# An antibody Fv against COMM domain-containing protein 3

The target is COMM domain-containing protein 3 from Clastoptera arizonana.

Target sequence: MQLSPQVGIGLKRLTNQNLISDDTFKQILQTSSIILKNPESSLDKNLNHLCGSKGDIVKESFASLLTLFVESARHDLDSITFSSFLESYSTNSSRISNIVKVYNHFKDSFQQSLKHIGTFFPQIINVHWRLDKLL

Starting Fv, numbered sequentially along each chain: VH: QVQLQQSGAELVKPGASVKLSCKASGYNFTNAYIYWVKQRPGQGLEWIGEISFDDGDTNFNEKFKSKATLTVDKSSSTAYMQLSSLTSEDSAVYYCTRSWFSSYWGQGTLVTVSA VL: DIQMTQSPASLSVSVGETVTITCRASENVGREVAWYQQKQGKSPQLLVYAGFILDDGVPSRFSGSGSGTQYSLKINSLQSEDFGSYYCQHDYKEEITFGGGTKLEIK

Folding the sequences together gives this model.
């Protein structure tokens, strides 16, 4: 599994307490959970709910996290592999643990949704393209 | 670290107005919002509304739209809530908080409306 | 409008017991709940967000669950510091709605 350098920067920022406060991290994680639970929900609406029209660091971190979840689910990463991959970007074990909890909680249902979305919306599964649009 | 310091207790008469403050300090990397919550004695929590420090944009619980006015002062990092036409129903503790799901709450401001 | 019905309104229990508090939304809108603890005379403190994720420093005896319209907070092996009031919180269409609260009392 390979992620773009921009995604890596976003993951580093997401787990940096000096850039993303604990409250903002929780909002990013909550918003990601909503998307994983209902992939058909509006990405733009959830992003605006999270940070409005400003907040480039927040938007980039959220987009990077969502890309991580999508690519990891597509590659069927187990919990240990997912955690090890995320640890290559950060030493913030508390935030890593919570990101892993969300992945594990939604992985199976999200994988089923990705198959369903690919059937009805063939290009939607390319989340990397959507991240470029949001950034 | 984010800290929210609220103004002191208020004792006011019915029909008056009161202006409460919430001073935000600490680390801020996002569009900062301040959310206001009401709690009557022995009662639950009610969301009043929110305001953006960035542009002053507001969103209200419809129940409070005519009761509360929200403003911010960016230079002092202070949010304000003015409550108008006070009645005994407005006697409560009022909290400010930073986000939708927040670990950071102000200490609360007690407002007592008494004839 | 989304109504949040929280039950029970109050509960008397002993240390070491297991407690379940429920919160029901009037509609299923695909959102999750947060849970707060409020001790007497203190500000609310976040326990759970995203329906199931414990806030930092919250003991593992707390757990959140639920889907659709029904959400639960479970406290296993209740400790003396767990007494107080508990609130669920839901958001929908940029509105925040709290449950009515549950007062958890000793005995």
């Amino acid at each position: 599994m390979q992620l773009s350098p921009q995604v890596g920067i976003g993951l580093k920022r997401l787990t940096n307490q000096n850039l993303i406060s604990d409250d903002t991290f929780k909002q990013i994680l909550q918003t990601s959970s909503i998307i994983l639970k209902n992939p058909e929900s509006s990405l733009d609406k959830n992003l605006n709910h999270l940070c409005g029209s400003k907040g480039d660091i927040v938007k980039e971190s959220f987009a990077s996290l969502l890309t991580l979840f999508v690519e990891s689910a597509r590659h069927d990463l187990d919990s240990i592999t997912f955690s090890s991959f995320l640890e290559s970007y950060s030493t913030n074990s508390s935030r890593i643990s919570n990101i892993v909890k969300v992945y594990n909680h939604f992985k199976d249902s999200f994988q089923q949704s990705l198959k369903h979305i690919g059937t009805f919306f063939p290009q939607i599964i390319n989340v990397h393209w959507r991240l470029d649009k949001l950034l | 670290q984010v800290q929210l310091q609220q103004s002191g207790a208020e004792l006011v008469k019915p029909g008056a107005s009161v202006k409460l403050s919430c001073k935000a300090s600490g680390y801020n990397f996002t569009n900062a919002y301040i959310y206001w919550v009401k709690q009557r004695p022995g009662q639950g929590l009610e969301w009043i509304g929110e305001i953006s420090f960035d542009d002053g944009d507001t969103n209200f619980n419809e129940k409070f739209k005519s009761k509360a006015t929200l403003t911010v002062d960016k230079s002092s990092s202070t949010a304000y809530m003015q409550l108008s036409s006070l009645t005994s129903e407005d006697s409560a503790v009022y909290y400010c908080t930073r986000s939708w799901f927040s670990s950071y709450w102000g200490q609360g401001t007690l407002v007592t409306v008494s004839a | 409008d989304i109504q949040m019905t929280q039950s029970p309104a109050s509960l008397s229990v002993s240390v070491g017991e297991t407690v379940t508090i429920t919160c029901r939304a009037s509609e299923n809108v695909g959102r999750e709940v947060a849970w707060y603890q409020q001790k007497q005379g203190k500000s609310p403190q976040l326990l759970v967000y995203a329906g199931f994720i414990l806030d930092d420093g919250v003991p593992s005896r707390f757990s959140g669950s639920g889907s659709g319209t029904q959400y639960s907070l479970k406290i296993n092996s209740l400790q003396s510091e767990d007494f107080g009031s508990y609130y669920c919180q839901h958001d929908y269409k940029e509105e925040i709605t709290f449950g009515g609260g549950t007062k958890l009392e000793i005995k």

All structures and effects described here are computed, and none rests on a binding measurement.

## The heavy-chain loops and nearby framework

The first mutant, heavy S99K, is predicted to diminish binding sharply. Heavy Ser99, in CDR-H3, hydrogen-bonds to target Asp23 and lies against both it and Gln27 on a helix. Lysine might seem a natural partner for an aspartate, but the mutant cannot be placed reliably on the target, so there are no new contacts to explain the loss. The starting sequence remains the working design.

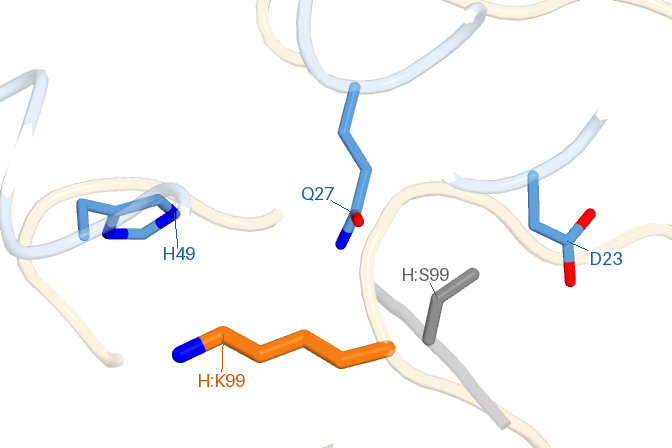
Heavy S99K laid onto the earlier pose near target Asp23, Gln27 and His49, with the old side chain gray, the new one orange and target residues blue. Dashes in these pictures mark polar contacts in a single prediction; only those that persist from model to model count as bonds in the text.

With heavy D54S, in CDR-H2, predicted affinity is essentially unchanged. The aspartate forms a salt bridge with Lys54 in a target loop, whereas the serine hydrogen-bonds to neighboring Ser53. One polar contact seems to serve about as well as the other, and the mutation is not kept.

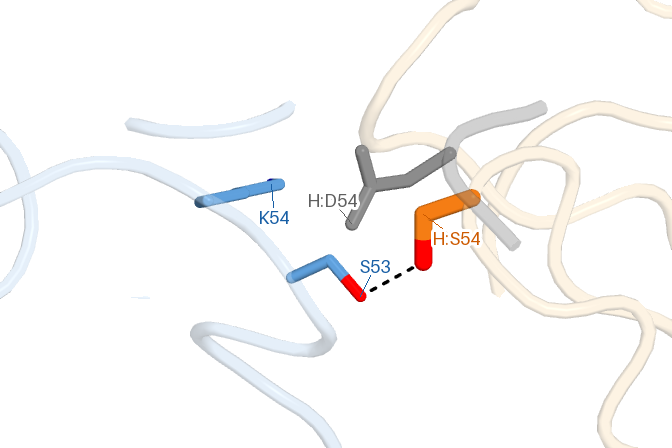
Heavy D54S beside target Ser53 and Lys54.

Heavy N31H likewise makes no real difference in silico. This CDR-H1 asparagine rests on target Cys51, and the histidine leans on Lys54 instead. The contact moves a short way along the target without evident gain, so asparagine stays.

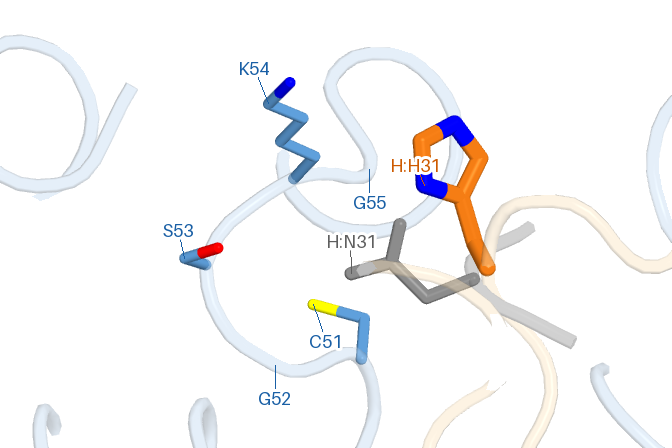
Heavy N31H beside the target stretch from Cys51 to Gly55.

When heavy N31Y is combined with light Y49R, predicted affinity falls steeply. No dependable pose remains to show what becomes of the heavy-chain contact with target Cys51, or of the packing of light Tyr49, a framework residue, against target Lys26 and Leu29. An arginine beside that lysine could be repelled, but the two mutations cannot be separated here. Both are dropped.

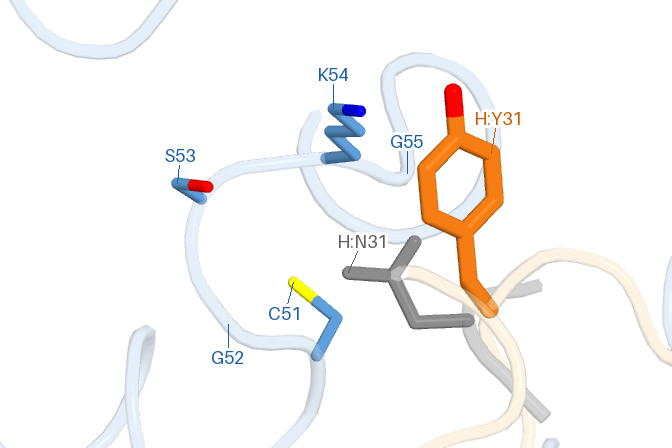
Heavy N31Y laid onto the earlier pose, with target Cys51 through Gly55.

Heavy S99E leaves predicted binding about where it was. The glutamate gives up serine's hydrogen bond to target Asp23, forms one to Gln27 and makes a salt bridge with target Lys54. Heavy Asp54 stops packing on that lysine, while heavy Tyr33 picks up target His49. Since a long side chain can fit here, the trouble with lysine may have been its positive charge within reach of target Lys54. The working design keeps serine.

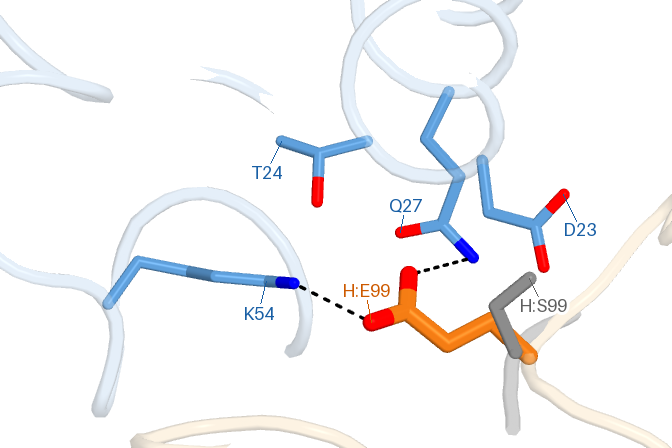
Heavy S99E with target Asp23, Thr24, Gln27 and Lys54.

## The light-chain loops and the patch around target Lys26

Predicted binding is far weaker with light L54R and D55R together. In CDR-L2, light Leu54 has no consistent contact with the target, but light Asp55 forms a salt bridge with target Lys26. The mutant has no trustworthy pose. Replacing that acid and adding positive charge beside a lysine is a plausible cause, although neither mutation is tested alone, and neither is kept.

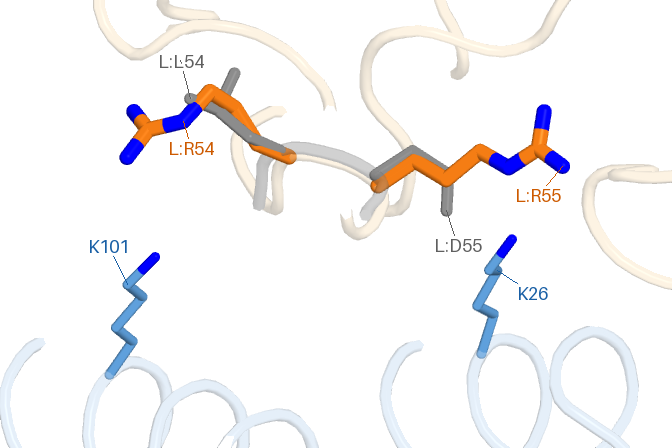
Light L54R and D55R laid onto the earlier pose, with target Lys26 and Lys101.

The pair light G30L and D91N is predicted to boost binding. In CDR-L1, glycine only grazes target Ile34 and Asn38, whereas leucine packs against both, offering a nonpolar surface to the isoleucine. In CDR-L3, the aspartate's hydrogen bond to target His49 gives way to one from asparagine to target Gln30.

The pose also shifts. Light Arg31 loses its contacts with target Ile34 and Asn46, and light Glu32 trades a salt bridge with target Lys37 for packing on Gln30 and Ile34. Heavy Tyr33 settles against target His49. The credit belongs to the pair, and both mutations enter the working design.

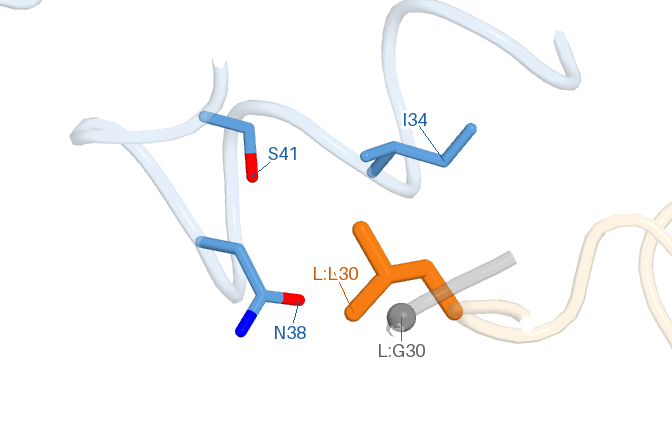
Light G30L with target Ile34, Asn38 and Ser41.

Light Y49A underperforms badly in silico. The tyrosine lies against target Lys26, and with alanine the complex no longer takes a credible pose. An aromatic ring makes a good surface for the hydrocarbon stem of a lysine, and a methyl group presumably leaves a gap. Tyrosine is retained.

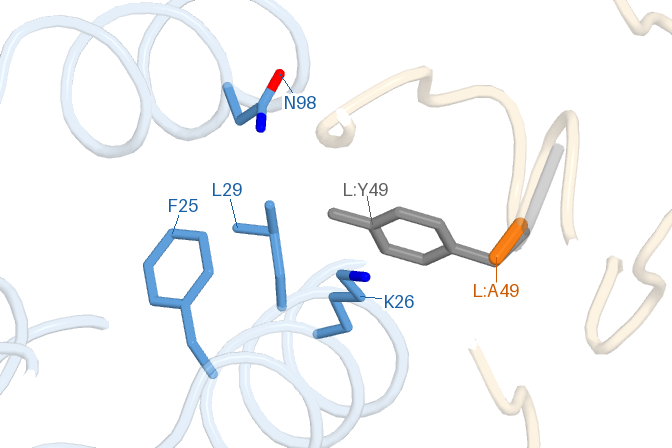
Light Y49A laid onto the earlier pose, with target Phe25, Lys26, Leu29 and Asn98.

For heavy D54E with light D55Y, predicted affinity decreases greatly, and the binding mode is uncertain. Heavy Asp54 by now only brushes target Ser53, while light Asp55 still pairs with target Lys26. Both mutants that remove this salt bridge fare poorly, which suggests that it matters, but each carries a second mutation. The working design is unchanged.

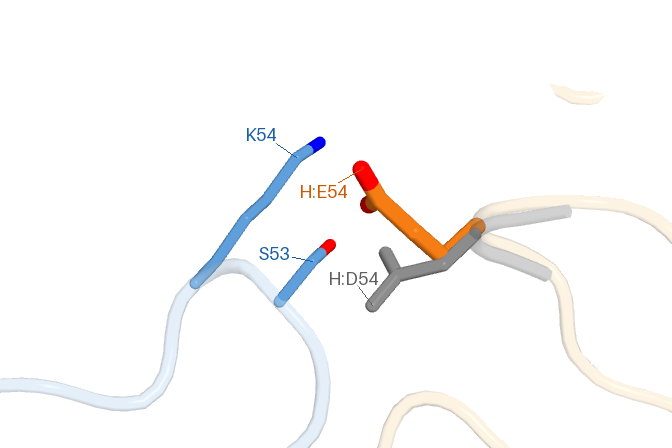
Heavy D54E laid onto the earlier pose, with target Ser53 and Lys54.

Heavy S102Q plus S103A is predicted to diminish binding severely. These CDR-H3 serines hydrogen-bond to target Asp23 and Lys26, respectively, and the mutant yields no convincing pose. Glutamine may be too long for the first site, and alanine has no hydroxyl for the second. Either or both could be responsible, and the serines stay.

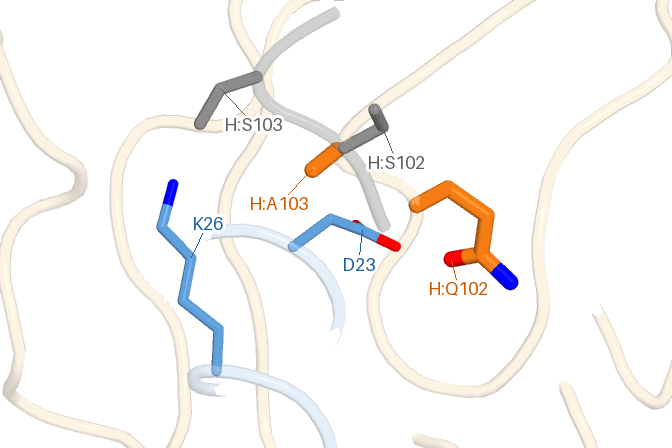
Heavy S102Q and S103A with target Asp23 and Lys26.

## The helical faces bearing target Gln30 and Val102

Predicted affinity rises with light I53L, in CDR-L2. Isoleucine packs on target Leu29 and Asn98, while leucine keeps Leu29 and reaches Lys101 and Val102 instead. The two side chains are the same size, but leucine branches farther from the backbone, which probably suits the nonpolar surface shared by these two target helices. The mutation is carried forward.

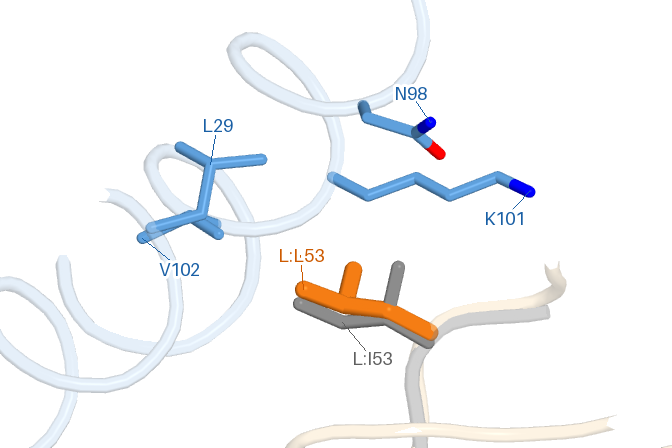
Light I53L with target Leu29, Asn98, Lys101 and Val102.

With heavy F101L, predicted binding is weaker. The CDR-H3 phenylalanine spreads across target Lys26, Gln27 and Gln30. Leucine still packs on the glutamines but meets Lys26 through a backbone hydrogen bond instead, and light Leu46 comes to rest on that lysine. This apparently does not make up for the broad face of the ring, so phenylalanine remains.

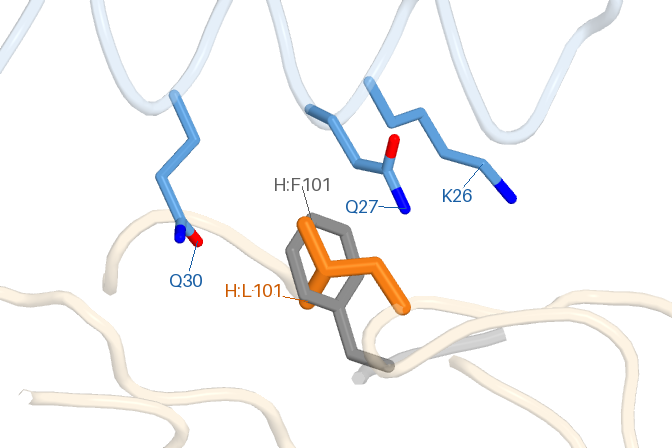
Heavy F101L with target Lys26, Gln27 and Gln30.

The charge reversal light R31E outperforms the working design in silico. This CDR-L1 arginine sits close to target Lys37, positive against positive. Glutamate removes that repulsion and hydrogen-bonds to target His105, with no salt bridge to the lysine appearing. These changes seem to outweigh the loss of packing between heavy Trp100 and target Asn46, and the mutation is adopted.

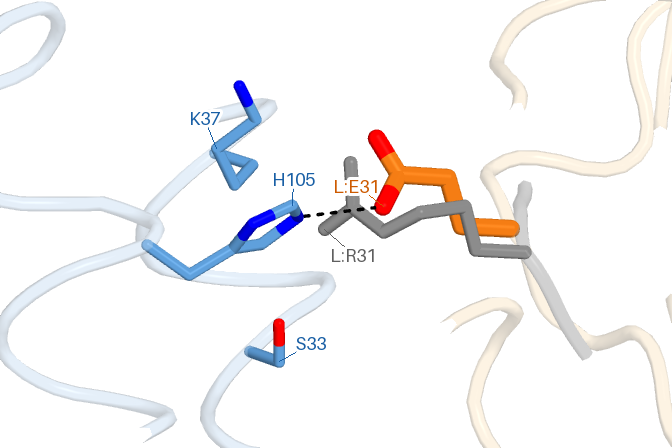
Light R31E with target Ser33, Lys37 and His105.

Predicted affinity decreases with light L30S. Leucine covers target Ile34 and Asn38, whereas serine only skims Ile34. Nearby, light Glu31 exchanges its hydrogen bond to target His105 for packing on Lys37, and light Phe52 moves from target Lys101 toward Phe106. Heavy Trp100 also regains target Asn46. The result supports the idea that nonpolar bulk at light position 30 is useful in its own right, and leucine is kept.

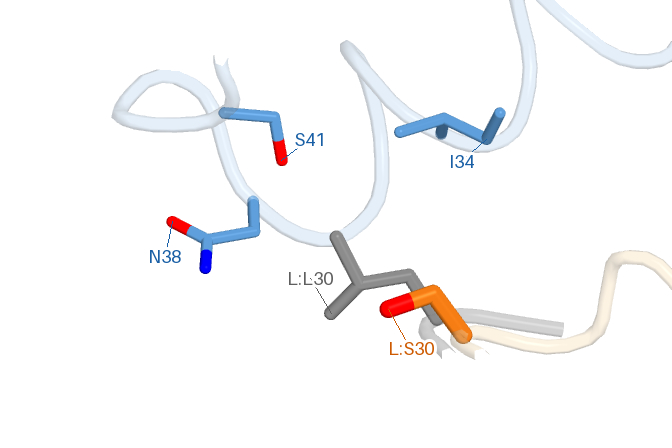
Light L30S with target Ile34, Asn38 and Ser41.

## The light-chain framework, CDR-H2 and CDR-H3

On its own, light Y49R is predicted to diminish binding. Arginine still packs on target Lys26, as tyrosine does, but the pose shifts. Heavy Phe101 loses target Lys26 and Gln27, and heavy Trp100 leaves Gln27 for Asn46. A new salt bridge from heavy Arg98 to target Asp23 and a backbone hydrogen bond between light Leu30 and target Lys37 do not appear to compensate. Taken with the alanine mutant, this suggests that the site needs bulk and prefers an uncharged ring, so tyrosine stays.

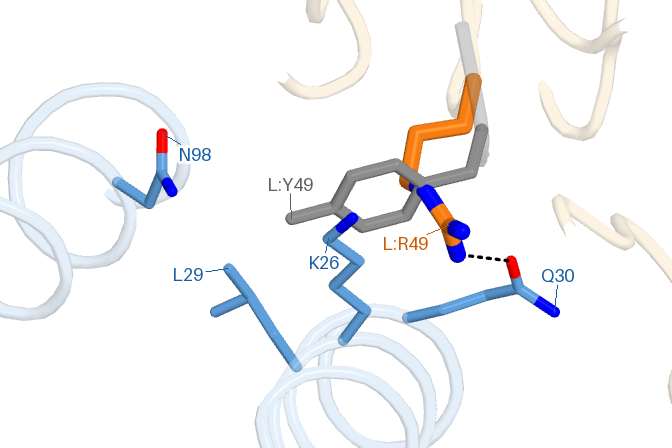
Light Y49R with target Lys26, Leu29, Gln30 and Asn98.

Heavy S52N has no appreciable effect on predicted affinity. Neither serine nor asparagine at this CDR-H2 position makes lasting contact with the target. Heavy Trp100 picks up target Asn46 without evident benefit, and the mutation is not kept.

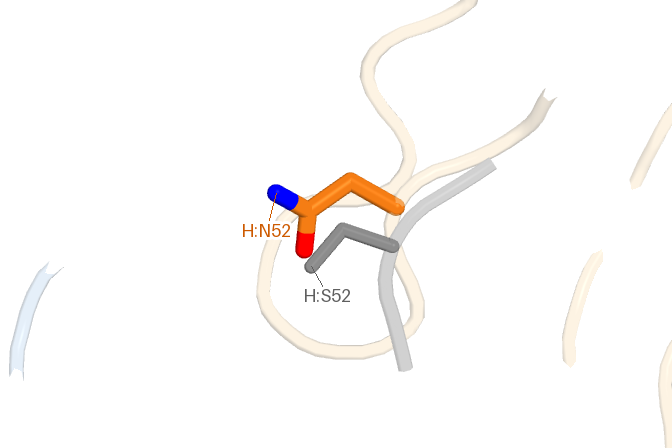
Heavy S52N, with no target residue close enough to be drawn.

Tested in the working design that now carries light Glu31, heavy F101L again underperforms in silico. Leucine holds target Gln27 and Gln30 but lacks the phenylalanine's packing on Lys26. The same loss in both backgrounds strengthens the case for the ring, which is retained.

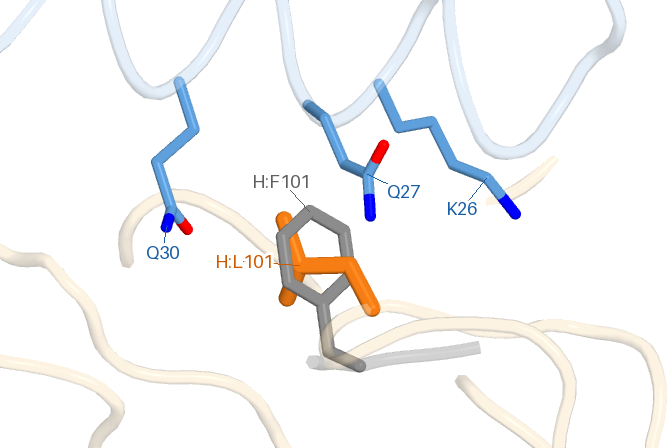
Heavy F101L with target Lys26, Gln27 and Gln30.

## What the target wants from a binder

The best design carries light G30L, R31E, I53L and D91N, with the heavy chain unchanged. Its predicted binding is much stronger than that of the starting design, and its interface is modelled with confidence.

Final design: VH: QVQLQQSGAELVKPGASVKLSCKASGYNFTNAYIYWVKQRPGQGLEWIGEISFDDGDTNFNEKFKSKATLTVDKSSSTAYMQLSSLTSEDSAVYYCTRSWFSSYWGQGTLVTVSA VL: DIQMTQSPASLSVSVGETVTITCRASENVLEEVAWYQQKQGKSPQLLVYAGFLLDDGVPSRFSGSGSGTQYSLKINSLQSEDFGSYYCQHNYKEEITFGGGTKLEIK

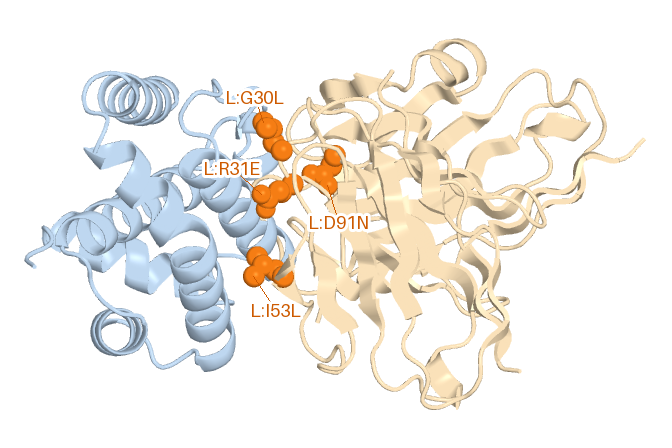
The whole final complex, with the target pale blue, the binder pale orange and the side chains that differ from the start as orange spheres.

The predictions favor a close fit to the target helix bearing Asp23, Lys26, Gln27 and Gln30. Target Lys26 is best served by aromatic rings at light 49 and heavy 101, apparently supported by the acid at light 55. Serines at heavy 102 and 103 supply hydrogen bonds to target Asp23 and Lys26, though they and light Asp55 are tested only in double mutants. Heavy 99 accepts serine or glutamate.

Beside this core, the predictions favor leucine at light 30 against target Ile34 and Asn38, and leucine at light 53 across target Leu29, Lys101 and Val102. Glutamate is preferred to arginine at light 31, near target Lys37 and His105. Asparagine at light 91 hydrogen-bonds to target Gln30, but its separate contribution is unknown. The single mutations at heavy 31, 52 and 54 matter little.

The predictions argue against shrinking the side chains that cover target Lys26 and Ile34. They also argue against positive charge near this lysine-rich surface, particularly at light 31, light 49 and heavy 99.